Researcher: The target is a UBC-like protein from Glarea lozoyensis: MPAVIPRPFKLLEELEEGEKGSGDTYTSLGLADGDDMQMVNWNGTILGPPHSVHENRIYSLRIIAPLPNPNKKTAQYPKGTPGYPVERPEVYFVNQINLPCVNPETGFVNQEQLAGVENWSQNLSMSRILIALRNSMGLPANKKRPQPAEGSTYKQ

The starting design is a 65-residue minibinder: SAREDAARFAAIAVGMIERGDSPETQRRVGLEKFKIYLDLVRNSPAFVRRVIIAYKALMDYADSQ

Predicted complex (target, then binder):
Amino acid sequence: MPAVIPRPFKLLEELEEGEKGSGDTYTSLGLADGDDMQMVNWNGTILGPPHSVHENRIYSLRIIAPLPNPNKKTAQYPKGTPGYPVERPEVYFVNQINLPCVNPETGFVNQEQLAGVENWSQNLSMSRILIALRNSMGLPANKKRPQPAEGSTYKQ
Amino acid sequence: SAREDAARFAAIAVGMIERGDSPETQRRVGLEKFKIYLDLVRNSPAFVRRVIIAYKALMDYADSQ
């Protein structure tokens, strides 16, 4: 029976894979702050897929791997939130995008609307979310949707 | 490289957890390996941080058993 791997080891693995380039060639993942020992804030990028209105656009994303928070009590977590990877990460586009799973005012990604990650499991990863988003951009329903001006960003 | 050394230490720590090594083994071998790998990465601040992160995570895990 496999042991549950603690949060720091999961995040170190994701950081290593992003740096050595053994993952997908069209997405990237890294720490936003190299000095952050808790590894909370991450940057992602996605190259828009060919044969879509997203082609050759580079999308920057912010990703938050939440810490455990015993003071944040929810119906799902009445004793406090457990943090990543038990919780899914929070994902925001920095560049504006017209995609059904993305809030058009904030850039927030509703992962429940995103095939491949809609049912979160701690075996998934931040890079799997980036890949799922790129795949969504290429779907027939999405690949011709009118887009905001290239390079536009959501208000911080 | 320092990146590979830091990754190897983290893998050793995860291996002890996955095998179900005792907390005593985790602490003892963890400290022994920590000293070796910290020295190997000592000139790379980013990888020093990662070795420290992994060691602290292993010690916290061992203490939770």

How does it sit?

Modeller: The structures and all effects on binding are computed predictions, not measurements. The binder lays helices 1 and 3 against a helix near the target's N-terminus and the neighbouring loops. From helix 1, A13, V14 and I17 gather around target F9, I17 also reaches P6, and E18 rests on I5. Binder R3 and A7 meet target E16, R3 through a salt bridge.

From helix 3, I52, I53, A57 and Y61 cover a nonpolar stretch made of target P6, P8, F9, L12, M37 and M39. Binder R50 lies across target L12 and L15 and pairs with E19, while binder R49 engages the loop at G34 and D35.

Researcher: What does A46E do? That alanine, in binder helix 3, has no steady contact with the target.

Modeller: It brings a large predicted loss, and the candidate cannot be placed reliably on the target. The contacts don't explain this, though extra negative charge may be unwelcome near such an acidic site.

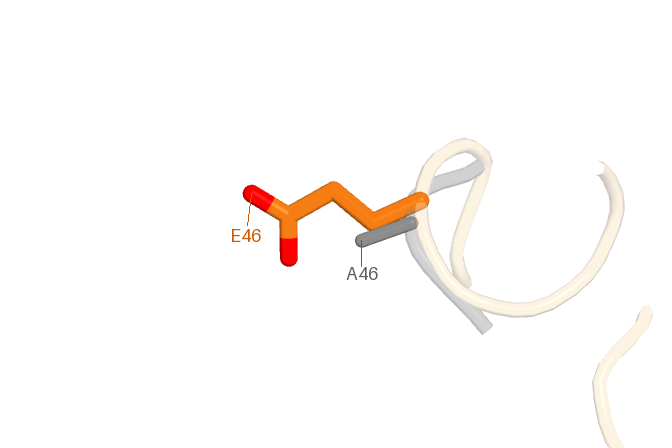
The A46E swap, with no target residue near enough to draw; close-ups show the old side chain in gray, the new in orange and target residues in blue. These views use one predicted model apiece and draw its polar contacts as dashes; the text follows the consensus of the predictions, so the two can differ.

Researcher: And L58E? This helix 3 leucine only grazes target F9.

Modeller: The candidate comes out far behind in the prediction, with no dependable binding position. The leucine may help hold the binder's own helices together, a job that a charged side chain would do poorly.

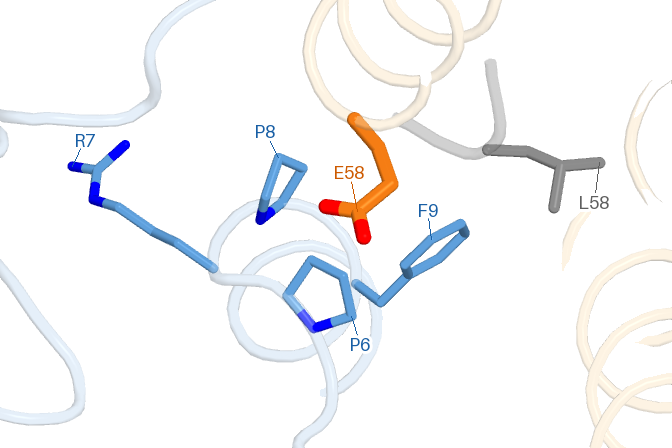
The L58E swap with target P6, R7, P8 and F9.

Researcher: What about I52K, where the helix 3 isoleucine rests against target M37?

Modeller: That is a predicted gain, and it becomes the best design so far. The lysine makes no steady target contact. Binder R3 and A7 also stop packing against target E16, and I53 leaves M39, so the contacts don't account for the gain. Perhaps a positive, water-friendly residue suits this edge beside the acidic loop.

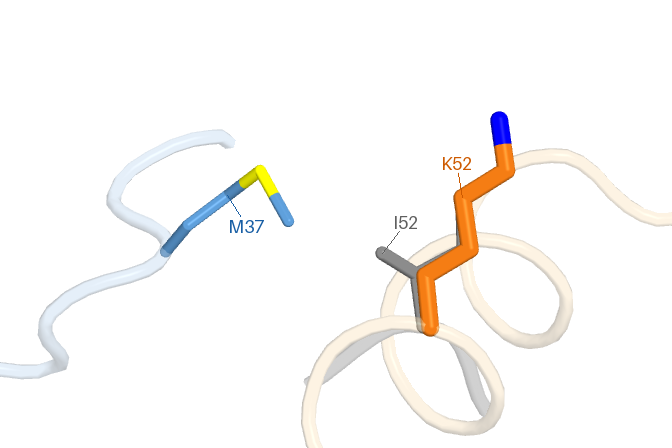
The I52K swap with target M37.

Researcher: With K52 in place, how does L58F fare, putting a ring where leucine brushes target F9?

Modeller: The predicted loss is large, and the binder's placement becomes uncertain. Phenylalanine is nonpolar too, so charge cannot be the whole problem at this position. Leucine's size and shape probably matter.

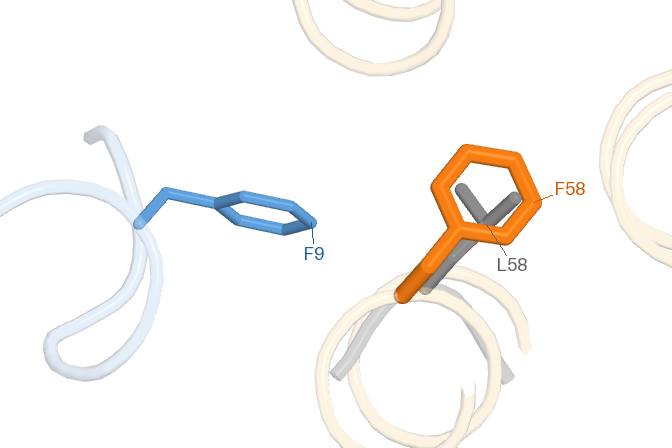
The L58F swap with target F9.

Researcher: In binder helix 1, A10 makes only glancing contact with target F9. What happens with A10M?

Modeller: It comes out ahead in the prediction and is carried forward. M10 packs against target L12, and binder I53 regains its contact with M39. The long, flexible, nonpolar side chain likely fills space that alanine leaves open over the target helix.

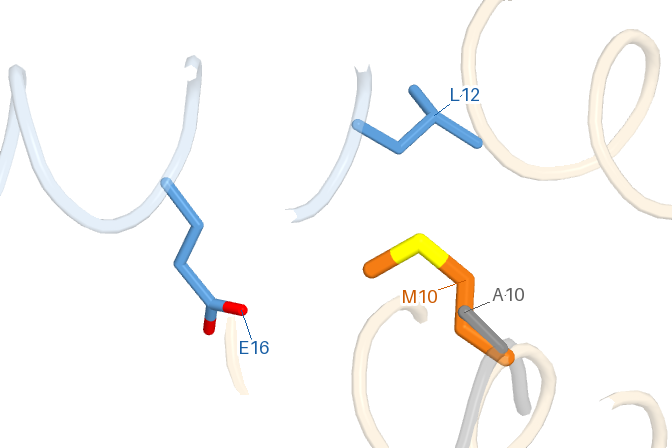
The A10M swap with target L12 and E16.

Researcher: Binder E18, in helix 1, leans on target I5. How does E18I compare?

Modeller: It falls far behind the best design so far in the prediction. I18 still touches target I5, but across the interface binder R49 loses its hydrogen bond to the G34 backbone and its packing against D35. That suggests the binder shifts, although the cause is unclear. Matching one nonpolar residue with another is not enough here.

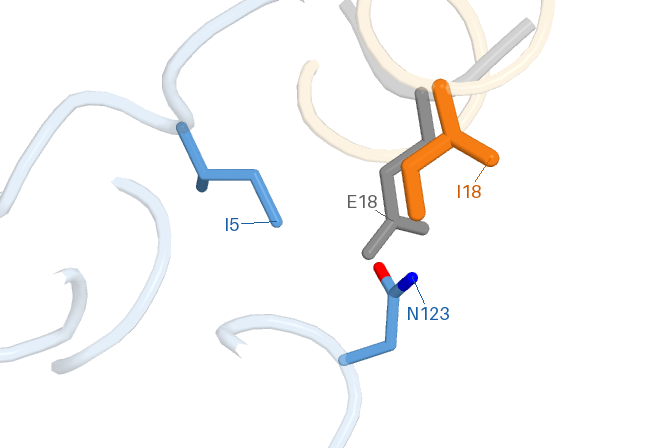
The E18I swap with target I5 and N123.

Researcher: What does L58F do now that M10 is present? The leucine still just skims target F9.

Modeller: Again there is a large predicted loss, with no trustworthy arrangement of the complex. The added packing from M10 does not make up for whatever the bulkier ring disturbs.

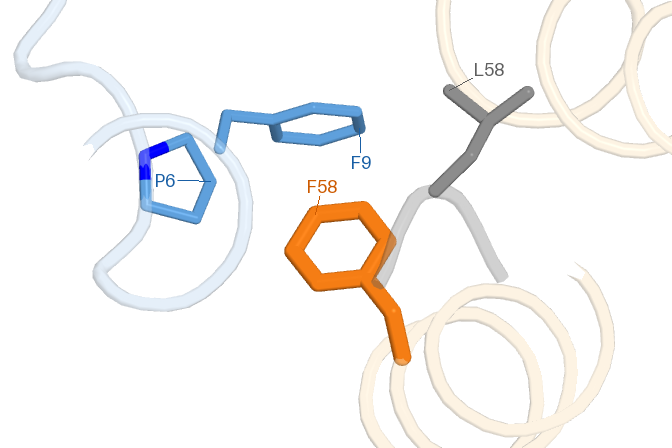
The L58F swap with target P6 and F9.

Researcher: Consider R49Y in helix 3. The arginine hydrogen-bonds to the backbone of target G34, forms a salt bridge with D35, and packs against D35 and M37.

Modeller: This candidate comes out behind in the prediction, so the arginine stays. Tyrosine lies against target L31, D36 and M37 and hydrogen-bonds to the D36 backbone, giving up G34 and D35. The rigid ring may fit this loop less comfortably, despite the new contacts it finds.

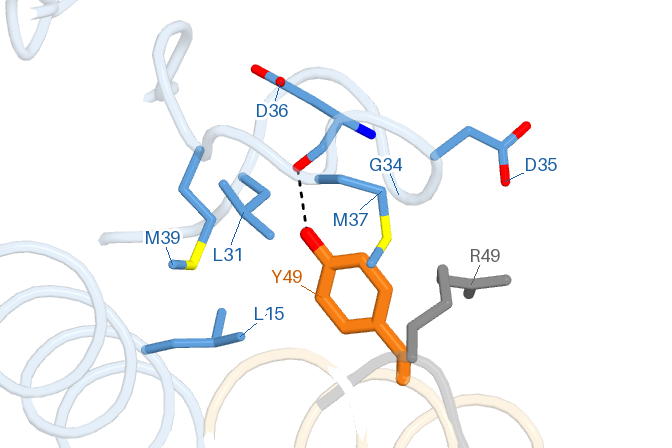
The R49Y swap with target L31, G34, D35, D36 and M37 among the residues drawn.

Researcher: And I17E? That helix 1 isoleucine sits against target P6 and F9.

Modeller: The result is a large predicted loss, and the candidate has no well-defined position on the target. Proline and phenylalanine offer a nonpolar surface, so a glutamate there would presumably shed water without finding a partner for its charge.

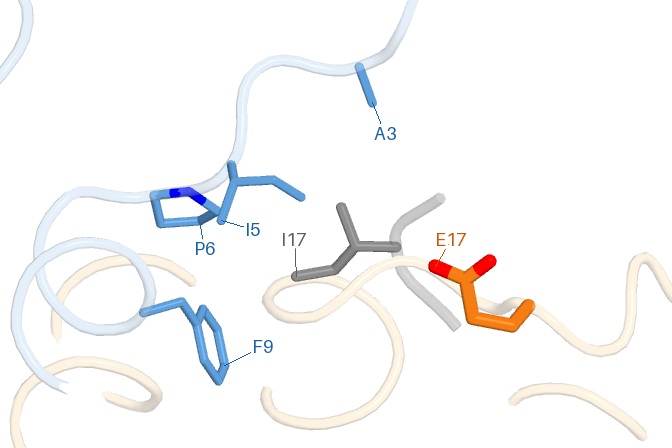
The I17E swap with target A3, I5, P6 and F9.

Researcher: In the best design so far, R3 of binder helix 1 lies against target E19 and forms a salt bridge with it. What about R3Y?

Modeller: It comes out far behind in the prediction, without a convincing docked structure. Tyrosine cannot supply the positive charge that complements target E16 and E19, and that pairing may help anchor this end of the helix.

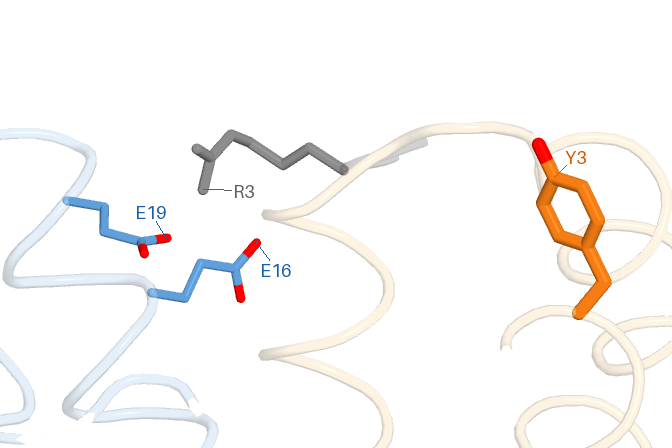
The R3Y swap with target E16 and E19.

Researcher: One turn along, binder A6 has no lasting contact with the target. What does A6L give?

Modeller: A predicted gain, making this the best design so far, alongside K52 and M10. L6 packs against target E16, and binder M10 now reaches E13 as well. Glutamate has a short hydrocarbon stem beneath its charged tip, and leucine probably extends far enough to rest on it.

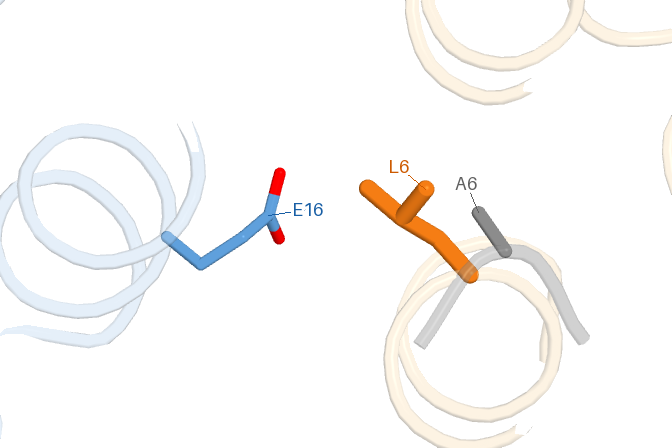
The A6L swap with target E16.

Researcher: Binder F47, in helix 3, is only lightly in touch with target E16 and E19. How does F47K do?

Modeller: The predicted loss is large. K47 does form a salt bridge with target E16, but binder R3 loses its bridge to E19, and M10 trades target E13 for F9. The lysine may compete with R3 for the acidic patch, or the ring may be needed to support the binder's helices.

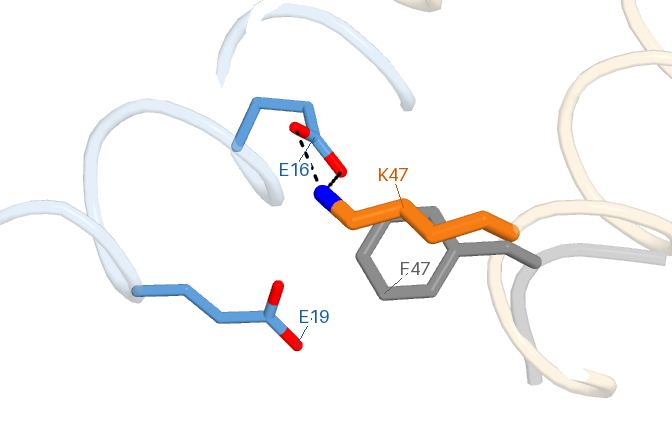
The F47K swap with target E16 and E19.

Researcher: What about L58R, at the helix 3 leucine on the fringe of target F9?

Modeller: That too comes out far behind in the prediction, with the binding position unresolved. Acidic, aromatic and basic replacements all fare badly, which suggests that leucine has a close-fitting structural role despite its slight contact with the target.

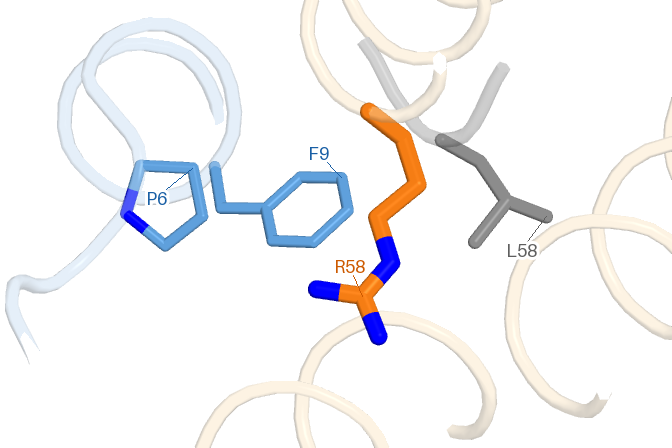
The L58R swap with target P6 and F9.

Researcher: And R49L? The helix 3 arginine still has its hydrogen bond to target G34, its salt bridge with D35, and its packing against D35 and M37.

Modeller: Leucine comes out ahead in the prediction and joins the best design so far. It keeps the packing against target D35 and M37 without either polar interaction. Exposed salt bridges compete with water and can contribute little. Since tyrosine, which moves off D35, falls behind, a compact nonpolar fit against both residues seems to be what helps.

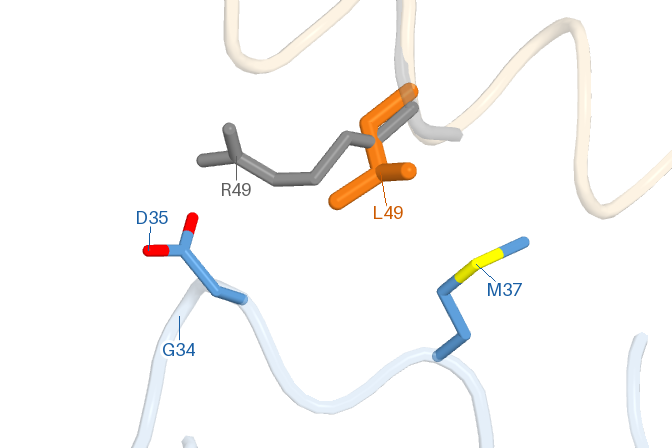
The R49L swap with target G34, D35 and M37.

Researcher: Binder A54, in helix 3, scarcely reaches target F9 and L12. What happens with A54L?

Modeller: It gives a predicted loss and is not kept. L54 does pack against both, but in helix 1, V14 loses target F9, I17 loses P6 and E18 loses I5. The extra bulk probably acts as a wedge, lifting that helix away from the target.

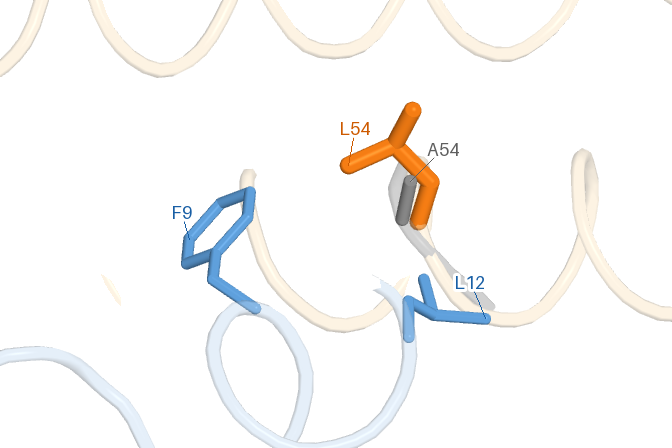
The A54L swap with target F9 and L12.

Researcher: How about V14T, where the helix 1 valine lies against target F9?

Modeller: The prediction is essentially unchanged, so valine stays. T14 keeps the contact with target F9 and also touches I5. Threonine has nearly the same branched shape, which may matter more here than its added hydroxyl.

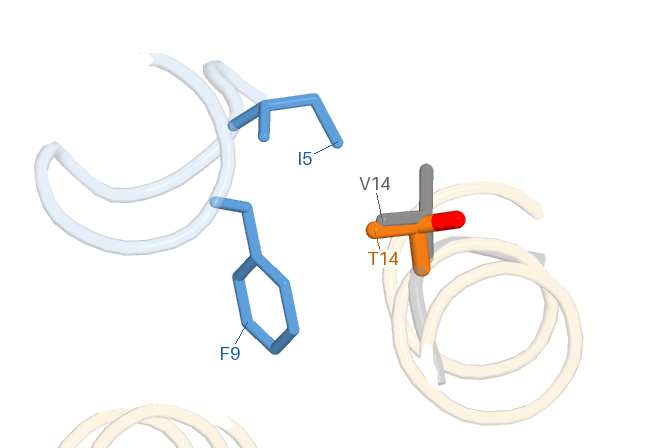
The V14T swap with target I5 and F9.

Researcher: Which design is best overall?

Modeller: The one carrying A6L, A10M, R49L and I52K. It comes out far ahead of the start in the prediction, with a confidently modelled interface. Its sequence is: SAREDLARFMAIAVGMIERGDSPETQRRVGLEKFKIYLDLVRNSPAFVLRVKIAYKALMDYADSQ

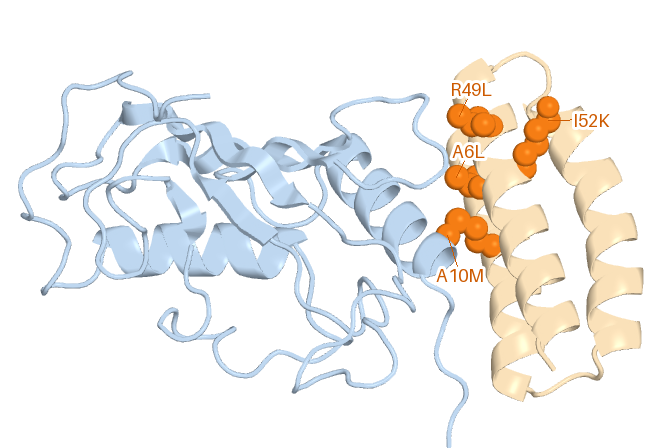
The whole final complex, with the target in pale blue, the binder in pale orange and the side chains that differ from the start as orange spheres.

Researcher: What does this target want from a binder?

Modeller: The predictions favor nonpolar cover over target P6, P8, F9 and L12, supplied by binder M10, A13, V14, I17, I53, A57 and Y61. Position 10 benefits from a longer side chain, and position 14 accepts valine or threonine. Around that centre they favor leucine at binder position 6 against target E16, leucine at 49 against D35 and M37, and lysine at the nearby position 52. Binder R3 and R50 provide positive charge for target E16 and E19.

They disfavor glutamate at binder positions 17 and 46, tyrosine at 3 and 49, isoleucine in place of E18, and extra bulk at 54. They also favor leaving binder F47 and L58 alone, even though both hardly meet the target. A new contact is best judged together with the existing ones it displaces.